The target was a bacterial adenylyl-sulfate kinase, with this sequence: MVIWLIGISGAGKTTLGNKIHNYYKEKNIKSFILDGDLIRNFYDNDLGFSKEDRIANIKRIMLSAYVLEQNGIIPIVCNISPFESLRDFARNKFNNYKEIYLKKDLDLAKEKDIKGVYKEHLEKTSLVGIDIIFEKPLHNNLIIEVDKENINTSYNKIIDYLEQN

The starting point was a minibinder of 72 residues: SRELRYMDLRSALELFGELTDEQYASLSAYVRAEDGLEEEEDEEEEREYREMLRRRGRNFYRLMKMIFDELA

A model of the two together, with the target as the first chain:
Amino acid sequence: MVIWLIGISGAGKTTLGNKIHNYYKEKNIKSFILDGDLIRNFYDNDLGFSKEDRIANIKRIMLSAYVLEQNGIIPIVCNISPFESLRDFARNKFNNYKEIYLKKDLDLAKEKDIKGVYKEHLEKTSLVGIDIIFEKPLHNNLIIEVDKENINTSYNKIIDYLEQN
Amino acid sequence: SRELRYMDLRSALELFGELTDEQYASLSAYVRAEDGLEEEEDEEEEREYREMLRRRGRNFYRLMKMIFDELA
Repeated sequence: MVIWLIGISGAGKTTLGNKIHNYYKEKNIKSFILDGDLIRNFYDNDLGFSKEDRIANIKRIMLSAYVLEQNGIIPIVCNISPFESLRDFARNKFNNYKEIYLKKDLDLAKEKDIKGVYKEHLEKTSLVGIDIIFEKPLHNNLIIEVDKENINTSYNKIIDYLEQN
Repeated sequence: SRELRYMDLRSALELFGELTDEQYASLSAYVRAEDGLEEEEDEEEEREYREMLRRRGRNFYRLMKMIFDELA
């Protein structure tokens, strides 16, 4: 089984990923969190944040997750993953691929955050959801609307889904 | 690919110190296809490409070793 948490920055991927990891740890089930920063550091930070470099980094994450799944370790991927074609590729390569979309409502958040975040990031880096399109997930296994519930409710929905599937 | 299915932790650890030229060529071809890179035309560019792939394979191996050591 591979657990793949997707969504824009600030959707709670790492927080929920850590909670899922701790759940498996308490059950003596081996799991490991794979995120983009971990992968980038092990490849000596040779990739930037362009579309092409994000694609390359996602492919590196997929290779690592594949080896872990083959060895009875549950990879918990925390990565934006804005490209549907790569999500389709992962869906076809893994034996048991669980895509969990942490949906953050950009329309509700725009008035509160976008002026500060938009202003700072226009001068510094590419943002998924602003500079790079986050392609709408079409075949995800679970959708969590993170703006409409607290983190513990989201966590419980994920665990209930994983236990039943 | 089939190489991806045989690239488990045990196989990766065994390959790091004992990769044959043929095993390395198979890994290099897989990584090249995933990166979308064309084969270089001259011998020096091909040598640099192969060294880059060896470094990438080493970094992947380090990552897998770290994970398996932590979970042991």

The site on the kinase was largely helical, with hydrophobic side chains such as Phe42, Leu63, Tyr66, Val67 and Phe89, and charged ones such as Asp46, Lys59 and Arg60. Every structure and outcome here was computed, and none was measured. The starting binder had no reliable pose, and it served as our first reference, meaning the best design so far.

The first design swapped the binder's glutamate 34 to histidine, phenylalanine 60 to lysine and leucine 63 to phenylalanine. Versus the reference, it was predicted to be the weaker binder. Position 34 sat in helix 2 and the others in helix 3, but with neither design placed reliably, contacts could not explain the result.

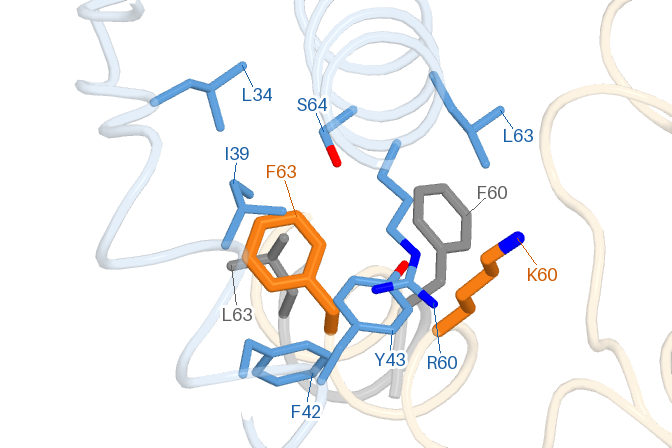
Leucine 63 to phenylalanine and phenylalanine 60 to lysine, with old side chains gray, new ones orange and target residues, including Phe42 and Tyr43, blue. Dashes in these pictures mark polar contacts in a single prediction; the text follows the consensus of the predictions, so the two can differ.

Next came arginine 56 to leucine, phenylalanine 60 to leucine and isoleucine 67 to proline, all in helix 3. Applied to the reference, these swaps disfavored predicted binding. The pose remained uncertain, though proline lacks the backbone hydrogen that a helix uses and may have disturbed the fold.

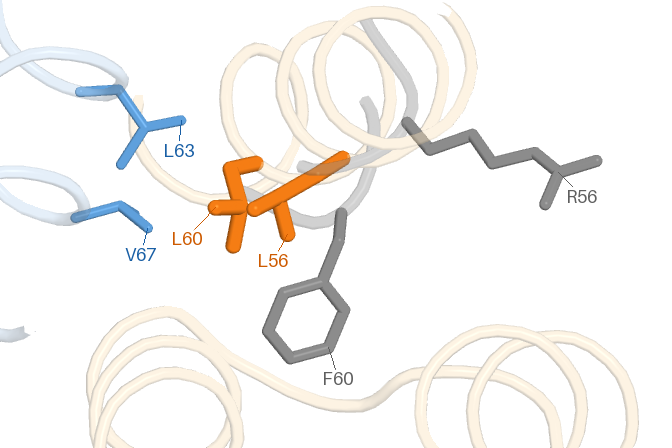
Phenylalanine 60 to leucine and arginine 56 to leucine near target Leu63 and Val67, with the old binder laid onto the new pose.

The third design took glutamate 34 to proline and phenylalanine 60 to valine. If tested, it was expected to come out behind the reference. There were no dependable contacts to read, but both new residues are poor helix formers, which may have mattered.

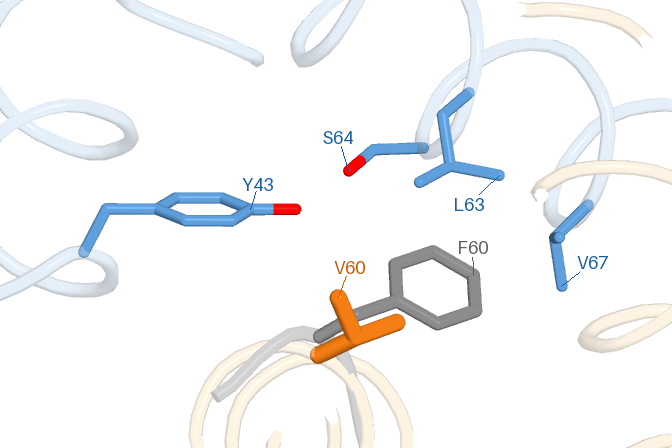
Phenylalanine 60 to valine, with target Tyr43, Leu63, Ser64 and Val67.

The fourth changed arginine 62 to glutamate and leucine 63 to alanine. It was modelled as a weaker binder than the reference. Helix 3 had a charge reversed and a hydrophobic side chain shortened, and without a settled pose we could blame neither.

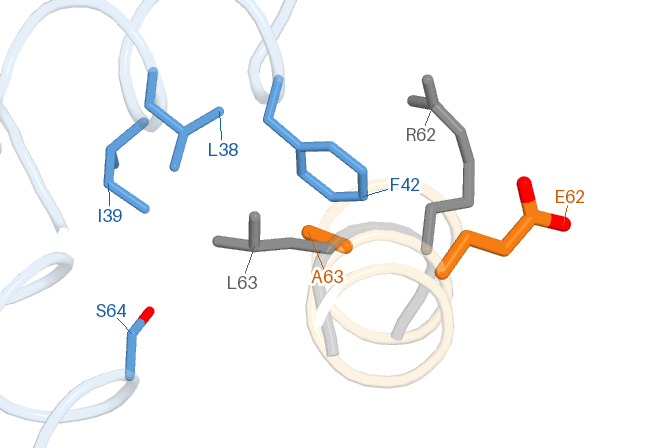
Leucine 63 to alanine and arginine 62 to glutamate, with target Leu38, Ile39 and Phe42.

Then came aspartate 8 to asparagine and isoleucine 67 to histidine. Together they were computed to disfavor binding. One removed a charge from helix 1, and the other made helix 3 more polar, but the placement was too doubtful to say what either touched.

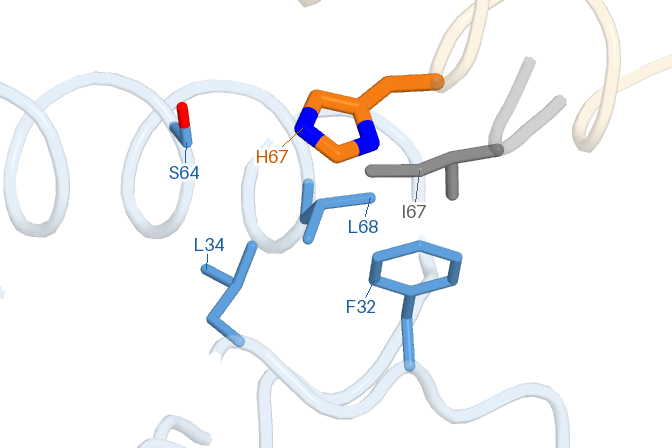
Isoleucine 67 to histidine, with target Phe32, Leu34 and Leu68.

The sixth design swapped arginine 62 to tryptophan and isoleucine 67 to phenylalanine. The prediction put it behind the reference. Extra aromatic bulk on helix 3 did not settle the pose, so the cause stayed open.

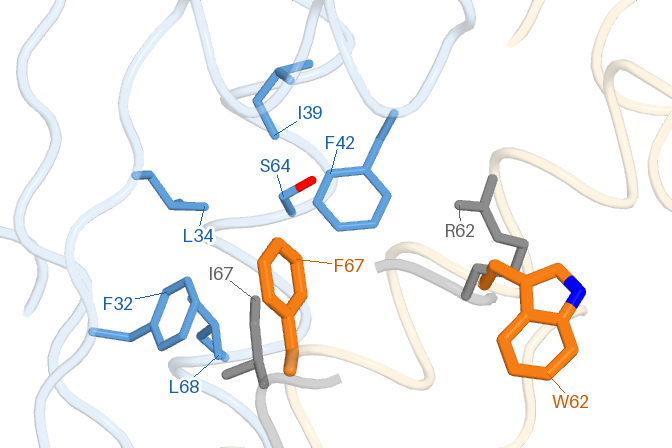
Isoleucine 67 to phenylalanine and arginine 62 to tryptophan, with target Phe32, Leu34 and Phe42.

The seventh changed arginine 5 to glutamate and methionine 7 to phenylalanine, in helix 1. Versus the reference, it was predicted to bind about equally well. Where no contacts could be assigned before, Phe7 now rested against target Val67, while Glu5 found no lasting partner. These swaps were not kept.

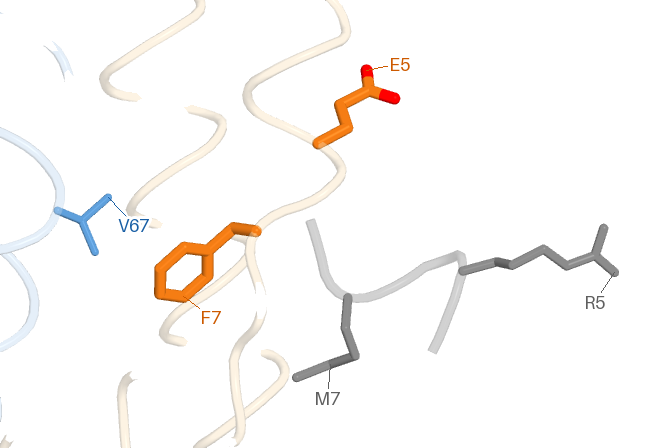
Methionine 7 to phenylalanine and arginine 5 to glutamate, with target Val67 and the old binder superposed on the new pose.

The eighth took phenylalanine 60 to valine and leucine 63 to tyrosine. Applied to the reference, the pair disfavored modelled binding, and gave no trustworthy pose. Every design replacing the binder's Phe60 had fared worse, hinting that its ring was useful, although it never changed alone.

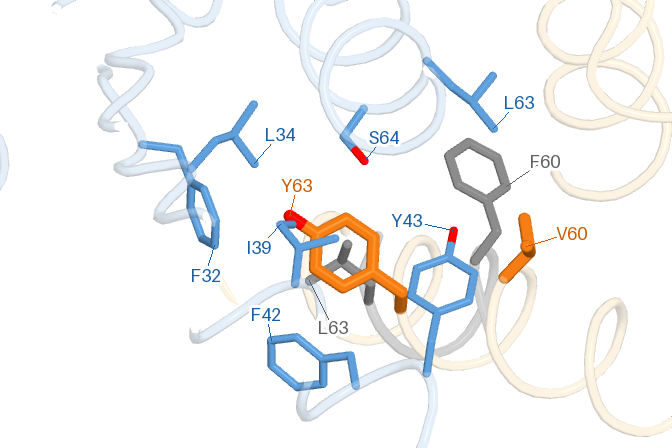
Leucine 63 to tyrosine and phenylalanine 60 to valine, with target Phe42, Tyr43 and Leu63.

Next were phenylalanine 68 to valine and leucine 71 to proline. In a test, this design was expected to trail the reference. Lost hydrophobic surface or a frayed end to helix 3 could have been responsible, but the pose was too uncertain to tell.

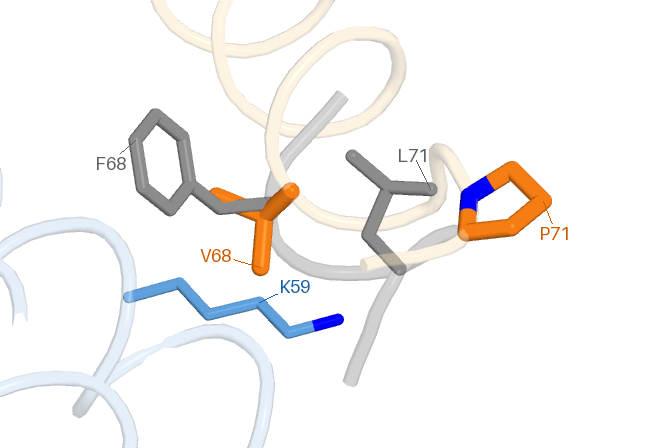
Phenylalanine 68 to valine and leucine 71 to proline, with target Lys59 and the old binder laid onto the new pose.

The tenth design swapped aspartate 8 to leucine, tyrosine 49 to arginine and leucine 71 to phenylalanine. Versus the reference, it was predicted to be a far stronger binder, and it had a defined pose. On helix 1, Leu8 lay against target Val67. On helix 3, Phe71 met target Lys30 and Ile73, while Arg49 made no consistent contact.

Burying a carboxylate against a valine costs it its water and offers nothing in return, so leucine plausibly suited that spot much better. This design alone could not divide the credit, however, and all three swaps went into the new reference.

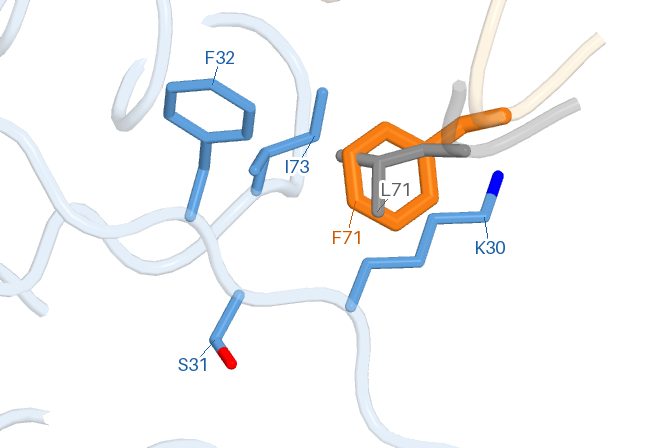
Leucine 71 to phenylalanine, with target Lys30, Ser31, Phe32 and Ile73.

Then came leucine 13 to arginine in helix 1 and valine 31 to isoleucine in helix 2. Applied to the reference, they favored predicted binding. Neither position held on to the target before or after. Elsewhere, the binder's Phe16 took over from its Leu19 in packing against target Lys59 and Phe89, so the benefit may have come indirectly, through the seating of helix 1. Both swaps were carried forward.

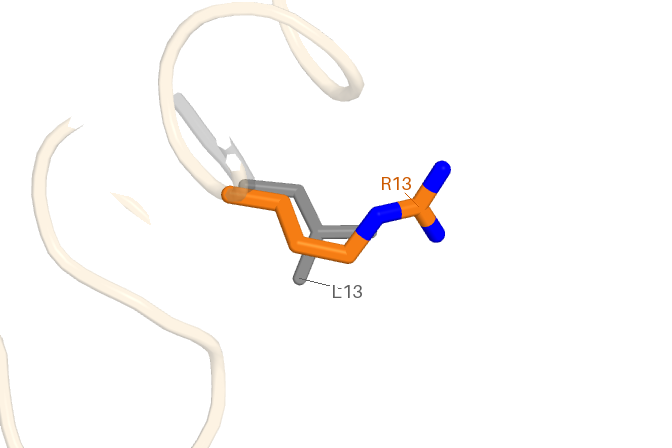
Leucine 13 to arginine, with no target residue close enough to draw.

The twelfth design changed glutamate 41 to valine and glutamate 43 to aspartate, in a binder loop. If tested, it was expected to come out ahead, and it became the reference. Neither the old nor the new side chains engaged the target steadily, and the binder's Met64 lost its contact with target Leu68. The contacts did not explain this gain.

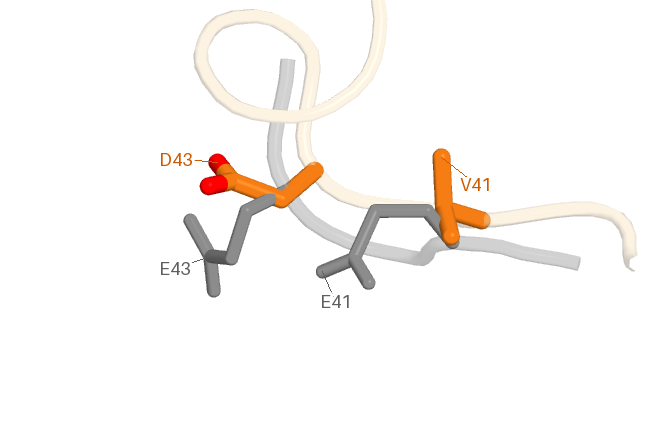
Glutamate 41 to valine and glutamate 43 to aspartate, with no target residue near enough to show.

The thirteenth took leucine 8 to aspartate, arginine 50 to phenylalanine and phenylalanine 71 to leucine. It was computed to be a far weaker binder than the reference. Asp8 only grazed target Val67, where Leu8 had packed. Leu71 kept target Ile73 but lost Lys30, and position 50 stayed out of the interface.

The binder's Met7 and Ala12 also lost their packing against target Val67 and Leu63, and its Glu14 lost a hydrogen bond to target Tyr66. New contacts from binder Leu15, Phe16 and Gln23 did not compensate. A reasonable inference was that the restored charge unseated helix 1, though the other swaps could have contributed.

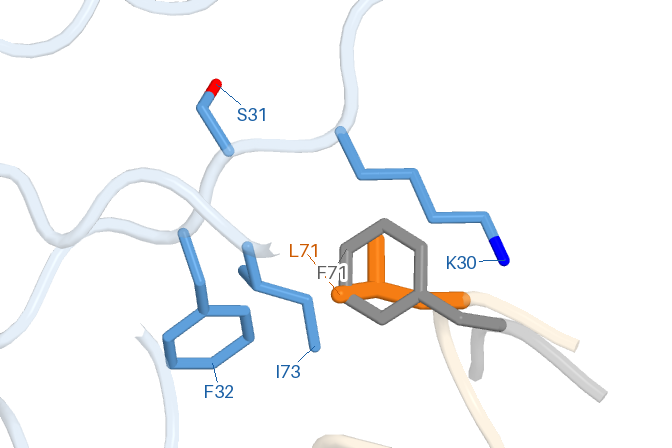
Phenylalanine 71 to leucine, with target Lys30, Phe32 and Ile73.

Next came alanine 12 to methionine and leucine 15 to valine, in helix 1. These swaps strongly disfavored predicted binding. Met12 touched target Leu63, as alanine had. Leu15, however, had nestled among target Met62, Leu63, Tyr66, Phe89 and Lys93, whereas Val15 packed only against Tyr66, with a backbone hydrogen bond to Lys93.

The binder's Phe16 gained contacts in that patch, while its Met7 and Glu14 lost theirs with target Val67 and Tyr66. Valine was probably too short to fill the space, though the larger Met12 might also have displaced the helix.

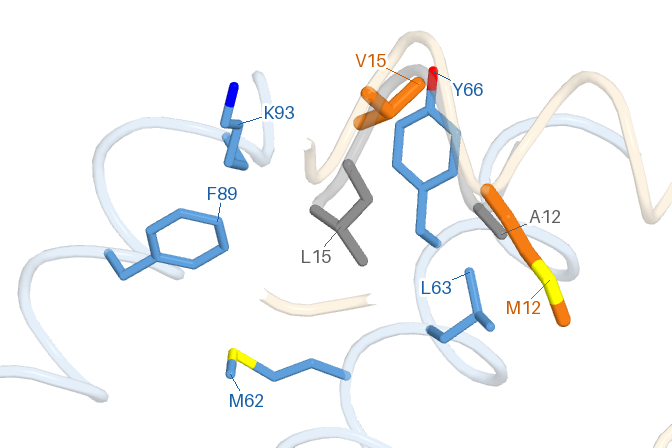
Leucine 15 to valine and alanine 12 to methionine, with target Met62, Leu63, Tyr66, Phe89 and Lys93.

The fifteenth design swapped isoleucine 31 to valine and phenylalanine 71 to leucine. It was expected to come out about level with the reference, which stayed in place. Position 31 still had no stable target contact. Leu71 kept target Ile73, added Phe32, and traded packing against Lys30 for a backbone hydrogen bond, while the binder's Gln23 lost touch with target Leu63.

So leucine seemed acceptable at 71. That pointed toward position 8 as the main reason for the large changes in the tenth and thirteenth designs, although no design isolated it.

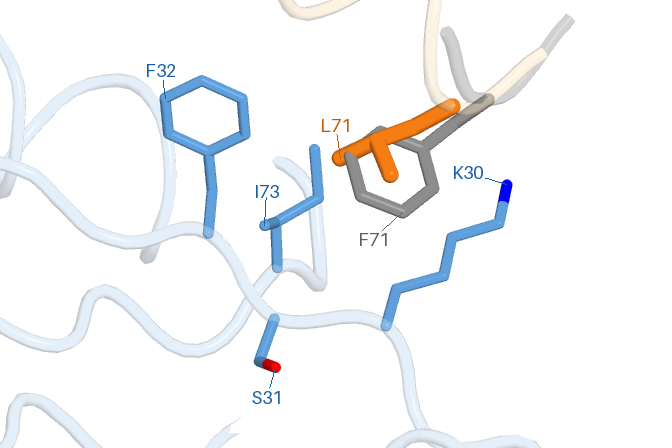
Phenylalanine 71 to leucine beside target Lys30, Ser31, Phe32 and Ile73.

The sixteenth changed phenylalanine 16 to methionine and isoleucine 67 to phenylalanine. Versus the reference, it was predicted to bind far more weakly. Phe16 had lain against target Lys59, Met62 and Phe89, and Met16 held none of them. Phe67 kept isoleucine's contacts with target Phe32 and Leu68 and added Leu34 and Leu38.

The binder's Leu19, Gln23 and Glu70 gained contacts too, but its Met7 lost target Val67, its Phe68 lost target Leu68, and its Asp21 lost a salt bridge to target Lys59. The missing ring at 16, crowding at 67, or both may have been responsible.

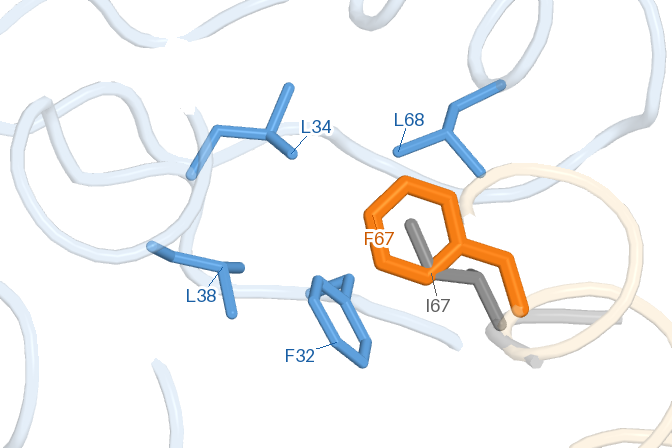
Isoleucine 67 to phenylalanine, with target Phe32, Leu34, Leu38 and Leu68.

The best design overall was therefore the twelfth: SRELRYMLLRSARELFGELTDEQYASLSAYIRAEDGLEEEVDDEEERERREMLRRRGRNFYRLMKMIFDEFA

It carried Leu8, Arg13, Ile31, Val41, Asp43, Arg49 and Phe71. Its interface was modelled with confidence, and its predicted binding was far better than that of the start.

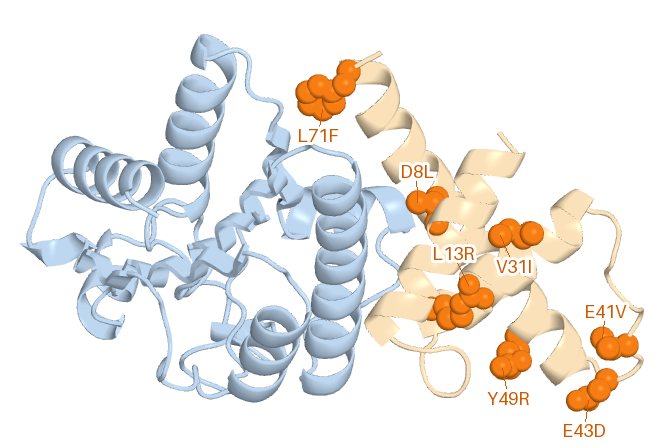
The whole final complex, with the target pale blue, the binder pale orange and the side chains that differ from the start as orange spheres.

So what did this target want? The predictions favored hydrophobic faces on two binder helices. On helix 1, that meant Met7 and Leu8 against target Val67, a small alanine at 12, and leucine at 15 with phenylalanine at 16 reaching target Met62 and Phe89. On helix 3, binder Phe60, Met64 and Phe68 covered the target helix around Ser64 and Val67. Binder Leu63 and Met66 met target Phe42, binder Ile67 met target Phe32 and Leu68, and either phenylalanine or leucine at 71 served against target Ile73.

Polar contacts accompanied this packing, though their individual worth was untested: binder Glu14, Asp21, Glu22, Arg56 and Asn59 paired with target Tyr66, Lys59, Arg60, Asp46 and Asp44, respectively. Bearing in mind that swaps always came in groups, the predictions favored avoiding aspartate at binder position 8, a shorter side chain at 15, loss of the rings at 16 and 60, replacements at 63 and 67, and prolines in the helices.